# Nanobody variants against an Ignavibacteria antitoxin subunit

The target is a toxin-antitoxin system antitoxin subunit from unclassified Ignavibacteria.

Target sequence: MSKEIIAEKIDLILESISIIHERMSKINSADQFVSSPFGIMLLDSIVIRLQIIGEQTKGIDKLDKLLLPKFPSVEWNKIMRLRDLISHHYEDIDYEDIDYEIVFQICKNELPRLTNELQKIKLELRDT

Starting nanobody, numbered sequentially: EVQLQASGGGLVQAGGSLRLSCAASGSVDQLDTIAWYRQSPGKERELVAKSVLGWIRYADSVKGRFTISNDAAKNTVDLQMNSLKPEDTAVYYCNAGYLDYSASGIRRVNVWGQGTQVTVSS

Here is the predicted structure of the unmutated complex.
């Protein structure tokens, strides 16, 4: 059944959040993402991890379409659309899609909420 | 393809308020990115406010004074402008982006509305 696969995907998301947290600890402001080659490397790395988070979230939703809606404090569809938007931003040269200030905002404010809800889902999967 | 039409510009005294609206031909809930830009004569177009999937950035010059939001009842993207200053005088443009999921693949679409003039007198 899908329960073990879903738990595995949750663990991959949590691992990616942990890695983002470690990389965020190396800067104090969003401007540091673009003020040096090191900052740009952190930004690119974090963006890849956000794509992984979105991809694994899509995988969970595909396996059980009723699960994520039970936890509405996270806007799951927006996380999944973020992955699509990141993946296709190179096709429109006239529009700079990845805004480093928005990436900073997501990492600071949204990922803790996502962590909390994913932990609740893991507990629910164990109880059923 | 989504079409955008901006409105709500006008003449206002310094310290006043205006609300700009950008009407969309499709549902505003399907837009992935929404932005307002402005341009004064002889200057480059600059970002005023941007929403990417509901995550919002403001230009430093407008933080605390301007608010970007959706109005589902009117199907518009709005910019509420408070505490207006003469330096806010510009043509304001709305911009939106979305992913078009078609049989030939996924394509990013980005569209601009026509500008609306905002003039703030001292």
């Amino acid at each position: 059944m899908s329960k073990e696969i879903i738990a595995e995907k949750i663990d991959l998301i949590l691992e990616s959040i942990s890695i983002i947290h470690e990389r965020m600890s190396k800067i104090n402001s969003a401007d540091q993402f673009v003020s040096s080659p090191f900052g740009i490397m952190l930004l690119d790395s974090i963006v890849i991890r956000l794509q992984i988070i979105g991809e694994q979230t899509k995988g969970i939703d595909k396996l059980d379409k009723l699960l994520l809606p039970k936890f509405p404090s996270v806007e799951w569809n927006k996380i999944m659309r973020l992955r699509d938007l990141i993946s296709h931003h190179y096709e429109d040269i006239d529009y700079e899609d990845i805004d480093y200030e928005i990436v900073f905002q997501i990492c600071k404010n949204e990922l803790p909420r996502l962590t909390n809800e994913l932990q609740k889902i893991k507990l629910e999967l164990r109880d059923t | 393809e989504v079409q955008l039409q901006a409105s709500g510009g006008g003449l206002v005294q310094a310290g006043g308020s205006l609300r700009l609206s950008c009407a969309a031909s499709g549902s505003v809930d399907q837009l992935d990115t929404i932005a307002w830009y402005r341009q004064s004569p002889g200057k480059e177009r600059e970002l005023v406010a941007k929403s990417v999937l509901g995550w919002i950035r403001y230009a430093d010059s407008v933080k605390g004074r301007f608010t970007i939001s959706n109005d589902a009842a009117k199907n518009t993207v709005d910019l509420q402008m408070n505490s207006l200053k003469p330096e806010d005088t510009a043509v304001y443009y709305c911009n939106a982006g979305y992913l078009d999921y078609s049989a030939s693949g996924i394509r990013r679409v980005n569209v601009w509305g026509q500008g609306t003039q905002v003039t703030v007198s001292s």

All structures and binding effects described here are predictions; none were measured.

## 1. D29L, L53W and I106T

With D29L, L53W and I106T, the variant ranked far lower than the starting design. It could not be docked reliably. In CDR2, Leu53 had nestled against the target's helical Arg81, Leu82 and Leu85, with its backbone hydrogen-bonded to Lys78. Tryptophan may have been too bulky there, but the change was not isolated. The binder's Ile106 had touched target His88, while Asp29 had no lasting partner.

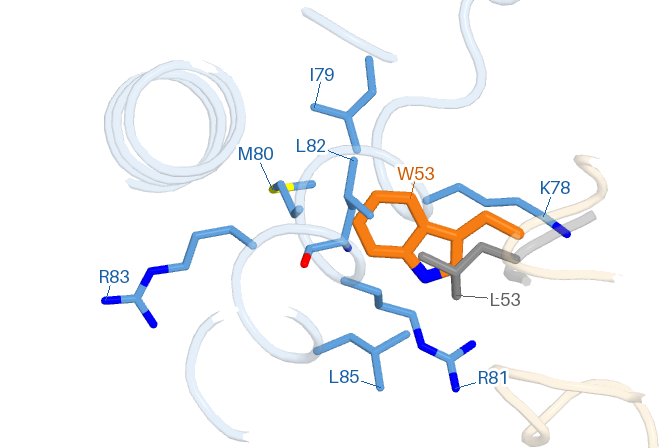
L53W overlaid on the earlier pose near target Lys78, Arg81, Leu82 and Leu85, with the old side chain gray, the new one orange and target residues blue. The close-ups each come from a single predicted structure, whose polar contacts are dashed; only those that persist from model to model count as bonds in the text.

## 2. R107F

R107F left the ranking essentially unchanged. Arg107 in CDR3 had only grazed target Glu91, and phenylalanine found no stable partner, suggesting a peripheral position. The binder's Asn110 also lost contact with target Tyr95, at no evident cost.

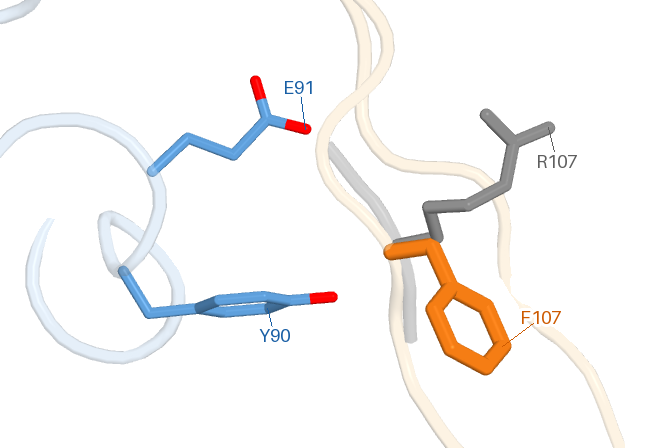
R107F beside target Tyr90 and Glu91.

## 3. T33D and L99V

The calculation disfavored T33D with L99V. In CDR1, Thr33 had hydrogen-bonded to target Tyr95, and in CDR3, Leu99 had rested on target Asp84 and Leu85. Neither replacement held a contact, and the binder shifted, breaking Leu53's bond to target Lys78. Valine may have been too short, and aspartate may have been repelled by the target's acidic loop.

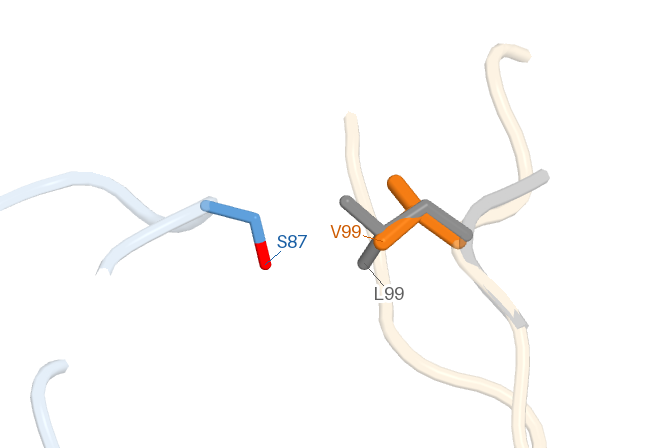
L99V near target Ser87, with the old binder overlaid on the new pose.

## 4. I106L

The modelled interaction was about as strong with I106L as without it. Leucine kept this CDR3 position's contact with the target's loop residue His88 and also reached Asp84. The two hydrophobic isomers appeared interchangeable, and the starting design remained the incumbent.

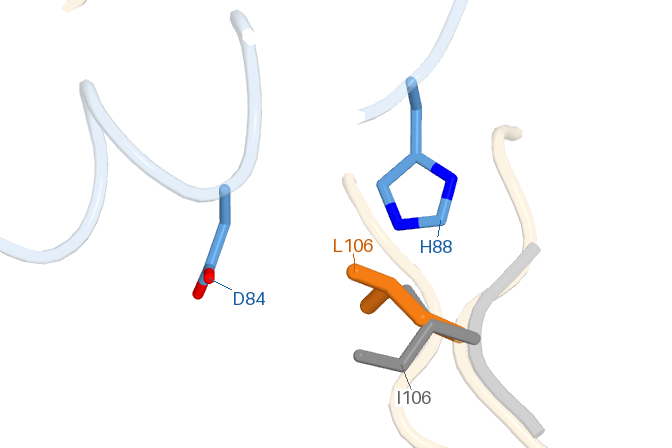
I106L against target Asp84 and His88.

## 5. Y101R and N110G

Y101R and N110G, both in CDR3, ranked level with the incumbent. Tyr101's hydrogen bond to target Asp84 became a salt bridge from arginine, while Gly110 gave up asparagine's contact with target Tyr95. Either donor may have satisfied the carboxylate, or the two changes may have offset each other.

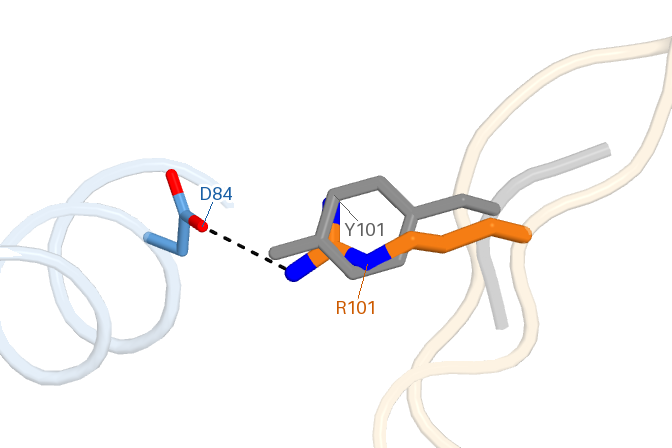
Y101R beside target Asp84.

## 6. D32Q, I106H and R108L

Combining D32Q, I106H and R108L weakened the modelled interaction. Neutral Gln32 in CDR1 still touched target Leu85 but lacked aspartate's salt bridge to Arg81. In CDR3, His106 met target Asp84 and His88, and Leu108 exchanged arginine's contacts with target Tyr95 and Asp97 for Leu85. The binder's Lys50 also lost its pairing with target Asp99. Fewer charge pairs could explain the decline, though no single change could be blamed.

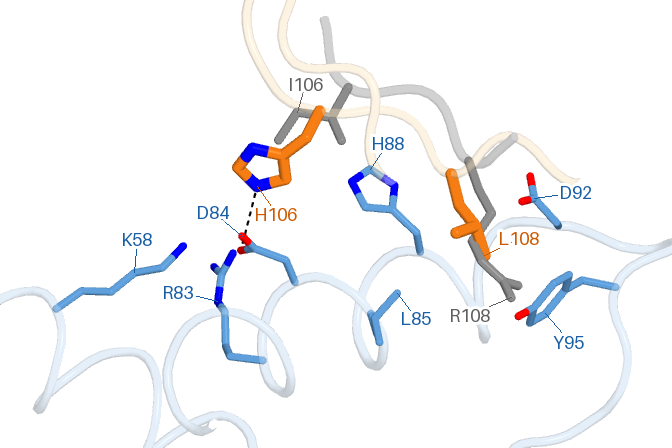
R108L and I106H near target Asp84, Leu85, His88 and Tyr95.

## 7. Q30E, T33L and I56L

The calculation had no clear preference between the incumbent and the variant with Q30E, T33L and I56L. Glu30 lost glutamine's faint contact with target Arg81. Leu33 traded the hydrogen bond to target Tyr95 for packing against Asp97, suggesting that the bond was replaceable. In CDR2, Leu56 preserved the hydrogen bond to target Gln105, which came from the binder's backbone.

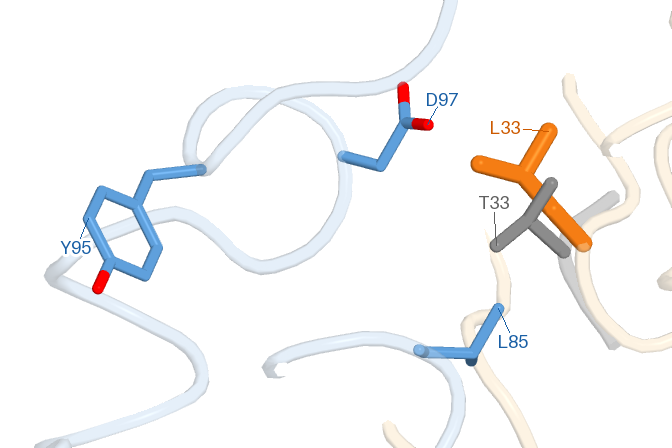
T33L among target Leu85, Tyr95 and Asp97.

## 8. L53S, I56V and R108N

L53S, I56V and R108N were strongly disfavored by the calculation. No dependable binding mode emerged, so the new contacts were unknown. Serine removed most of the hydrophobic side chain that had covered target Leu82 and Leu85, a plausible cause. However, the binder also lost Arg108's charge opposite target Asp97, and its residue beside target Gln105 became smaller.

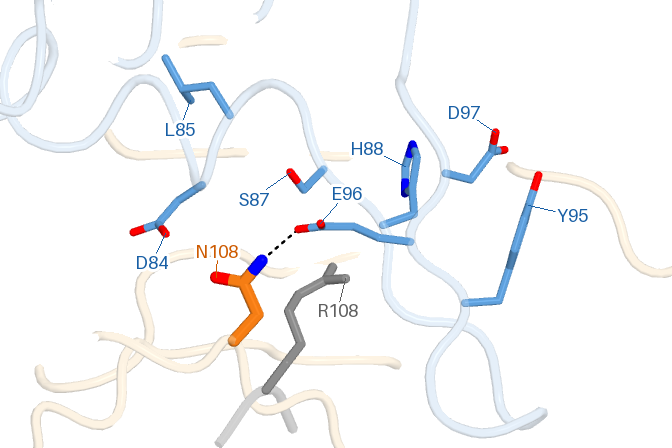
R108N near target His88, Tyr95 and Asp97.

## 9. G54A, R57I and I106N

The variant carrying G54A, R57I and I106N ranked lower. Ala54, like glycine, only brushed target Lys78. In CDR2, Ile57 lay against target Asp99, Glu101 and Ile102 without arginine's salt bridges to the two acids. Asn106 replaced packing on target His88 with a backbone hydrogen bond. The cost could have come from lost charge, lost hydrophobic contact or reduced flexibility without glycine.

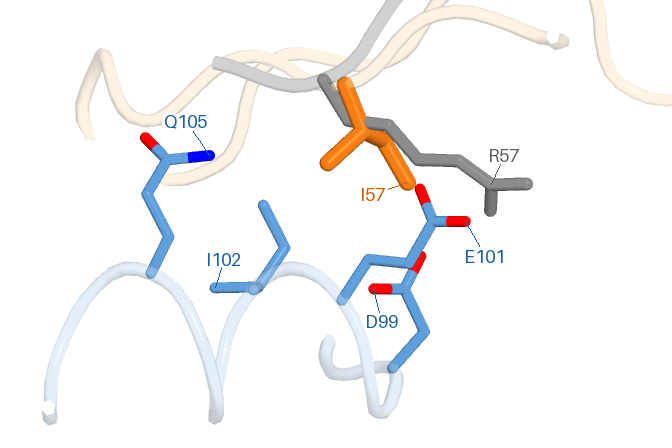
R57I facing target Asp99, Glu101 and Ile102.

## 10. R108L

On its own, R108L ranked higher and became the incumbent. Arg108 had lain against target Tyr95 and formed a salt bridge with Asp97; leucine only lightly touched Leu85, His88 and His89. Elsewhere, the binder's Gln30 settled against target Arg81 and Trp55 against target Ile102, while Lys50 lost its salt bridge to target Asp99. These contacts did not clearly explain the gain. The result did suggest that variant 6 had suffered from D32Q, I106H or both.

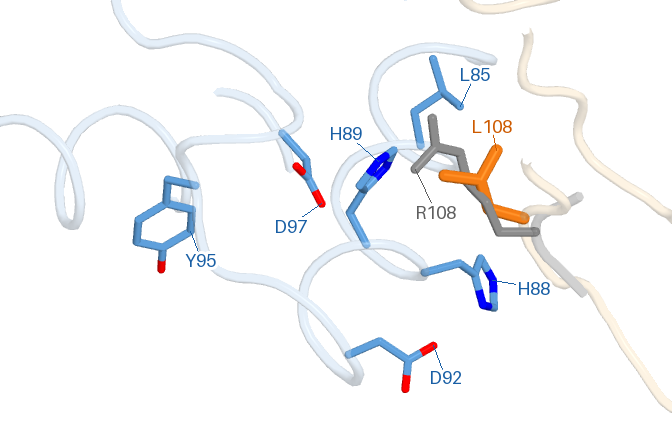
R108L near target Leu85, His88, His89, Tyr95 and Asp97.

## 11. Q30L, V52Y and L99Y

The modelled interaction became much weaker with Q30L, V52Y and L99Y. Leu30 lost contact with target Arg81. In CDR2, Val52 had touched target Ile102, whereas tyrosine met Leu85 instead, and the binder's Tyr99 retained only target Asp84. The pose moved, separating Leu53 from target Leu82 and breaking its bond to Lys78. The two added rings may have crowded the helix surface.

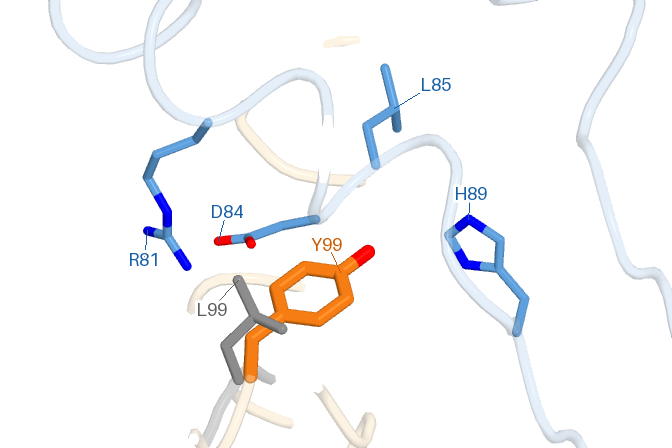
L99Y beside target Arg81, Asp84 and Leu85.

## 12. D32T, L53I and Y101H

D32T, L53I and Y101H together ranked below the incumbent. Thr32 kept target Leu85 but lost the salt bridge to Arg81. Ile53 covered the same target residues as leucine, without the backbone bond to Lys78, and the shorter His101 no longer engaged target Asp84. The binder's Trp55 also lost its hydrogen bond to target Glu110. These polar losses probably accumulated.

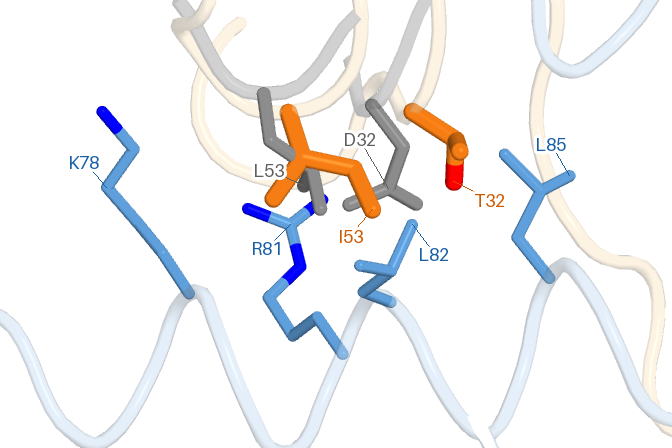
L53I and D32T against target Lys78, Arg81, Leu82 and Leu85.

## 13. T33I and G97K

The calculation favored T33I with G97K, and both were carried forward. Thr33 had been only skimming target Leu85; isoleucine packed against both Leu85 and Asp97. In CDR3, Gly97 had made no persistent contact, while lysine formed a salt bridge with target Asp97, the acid that Arg108 had once paired with. Added packing and restored charge pairing could each have helped.

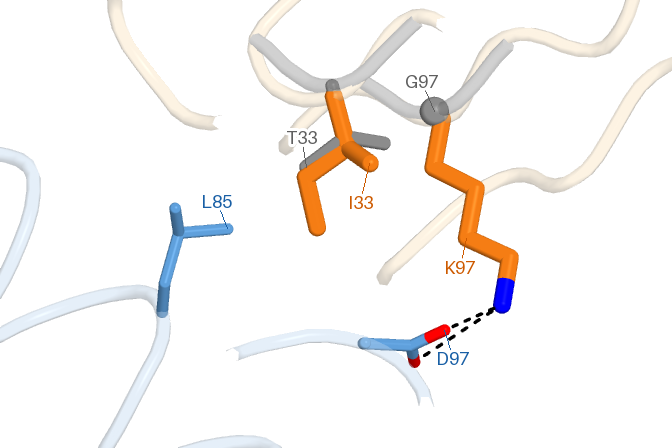
T33I and G97K beside target Leu85 and Asp97.

## 14. I34T, R57L and R107F

I34T, R57L and R107F strengthened the modelled interaction, giving a new incumbent. Position 34 had no regular target contact before or after, and position 107 still only grazed target His88. Leu57 kept arginine's packing on target Asp99, Glu101 and Ile102 but dropped both salt bridges. The binder's Lys50 moved its hydrogen bond from the backbone of target Glu96 to that of Asp97, and packed against Asp99. The source of the gain was unclear, but Arg57's charge appeared dispensable in this setting.

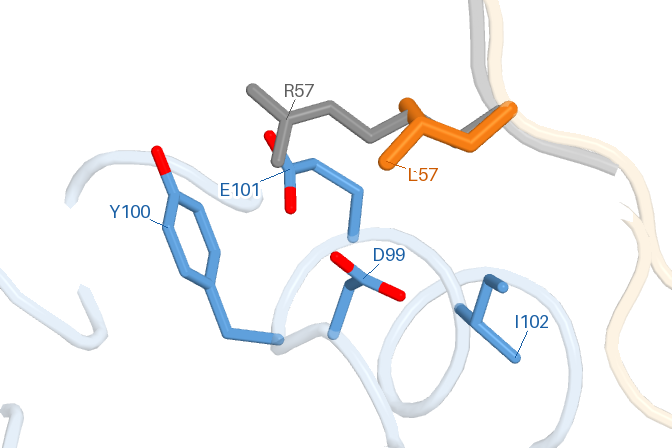
R57L facing target Asp99, Glu101 and Ile102.

## 15. L99F

The single change L99F lowered the ranking. The binder's Leu99 had fitted against target Arg81, Asp84 and Leu85, and phenylalanine kept only the last two. The binder also lost Asp32's contact with target Leu85 and Ile106's with target His88. Since both side chains are hydrophobic, shape probably mattered, consistent with the earlier valine and tyrosine variants.

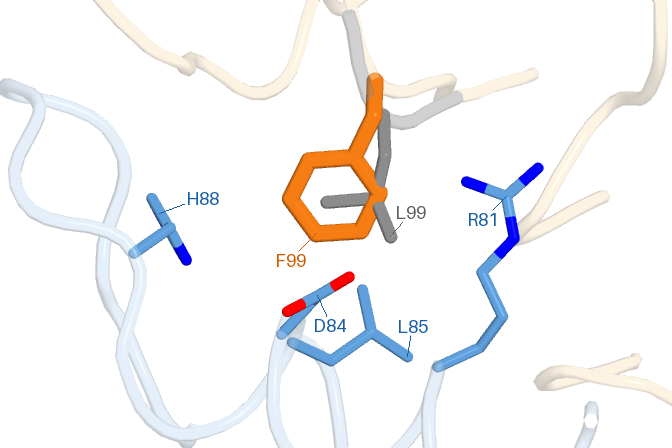
L99F among target Arg81, Asp84, Leu85 and His88.

## 16. L53Y and L99M

With L53Y and L99M, the variant ranked far below the incumbent. Tyr53 kept the backbone bond to target Lys78 and packed against that residue, but lost Leu85. Met99 lost target Arg81, and the binder's Asp32 again parted from target Leu85. Both replacements may have fitted this shared helix surface less closely than leucine.

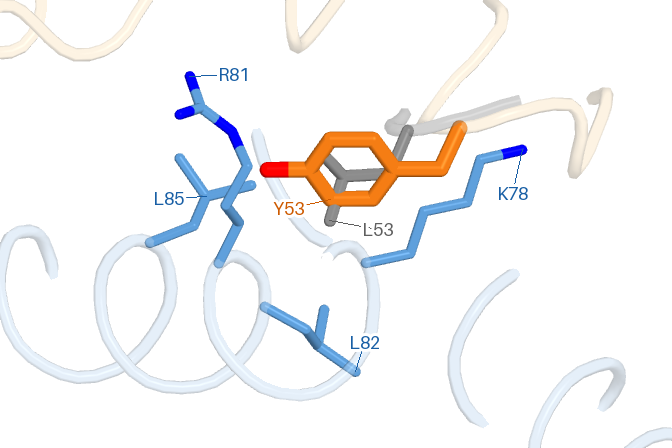
L53Y against target Lys78, Arg81, Leu82 and Leu85.

## The final design and what the predictions favor

Variant 14 was the best overall, carrying T33I, I34T, R57L, G97K, R107F and R108L. It ranked far higher than the starting design, and its interface was predicted with confidence.

Final sequence: EVQLQASGGGLVQAGGSLRLSCAASGSVDQLDITAWYRQSPGKERELVAKSVLGWILYADSVKGRFTISNDAAKNTVDLQMNSLKPEDTAVYYCNAKYLDYSASGIFLVNVWGQGTQVTVSS

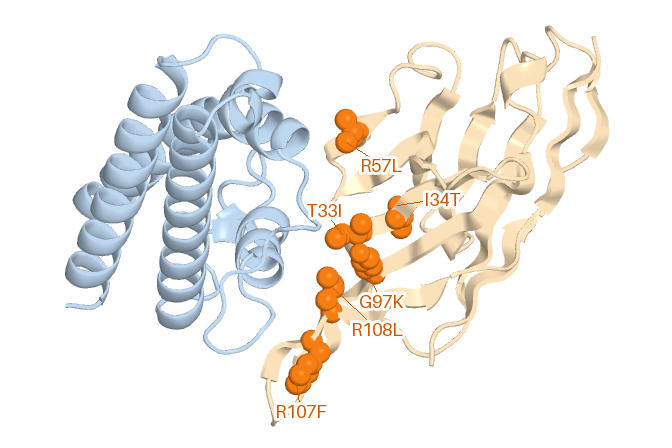
The final complex, with the target pale blue, the binder pale orange and side chains that differ from the start as orange spheres.

The predictions favored leucine at binder positions 53 and 99, against the target helix bearing Arg81, Leu82, Asp84 and Leu85. Every variant replacing either ranked lower, although only L99F was isolated. Trp55 lay across target Lys78, Leu82, Ile102 and Ile106 and hydrogen-bonded to Glu110, but was never varied. Nearby, the small hydrophobic Val52 touched target Ile102, and the binder's backbone at 56 bonded to target Gln105.

Favored designs supplied an acid at binder position 32 for target Arg81, a long hydrogen-bond donor at 101 for target Asp84, and lysines at 50 and 97 for the loop acids Asp99 and Asp97. Aliphatic side chains suited binder positions 33, 57, 106 and 108, with the most direct gain coming from Leu108.

The calculation argued against aromatic or shortened replacements for Leu53 and Leu99, a neutral residue at binder position 32, and polar residues at 106, mostly on evidence from combined changes. A salt bridge was not automatically worth keeping: both arginines that originally paired with the target's acids gave way to leucine in the highest-ranked design.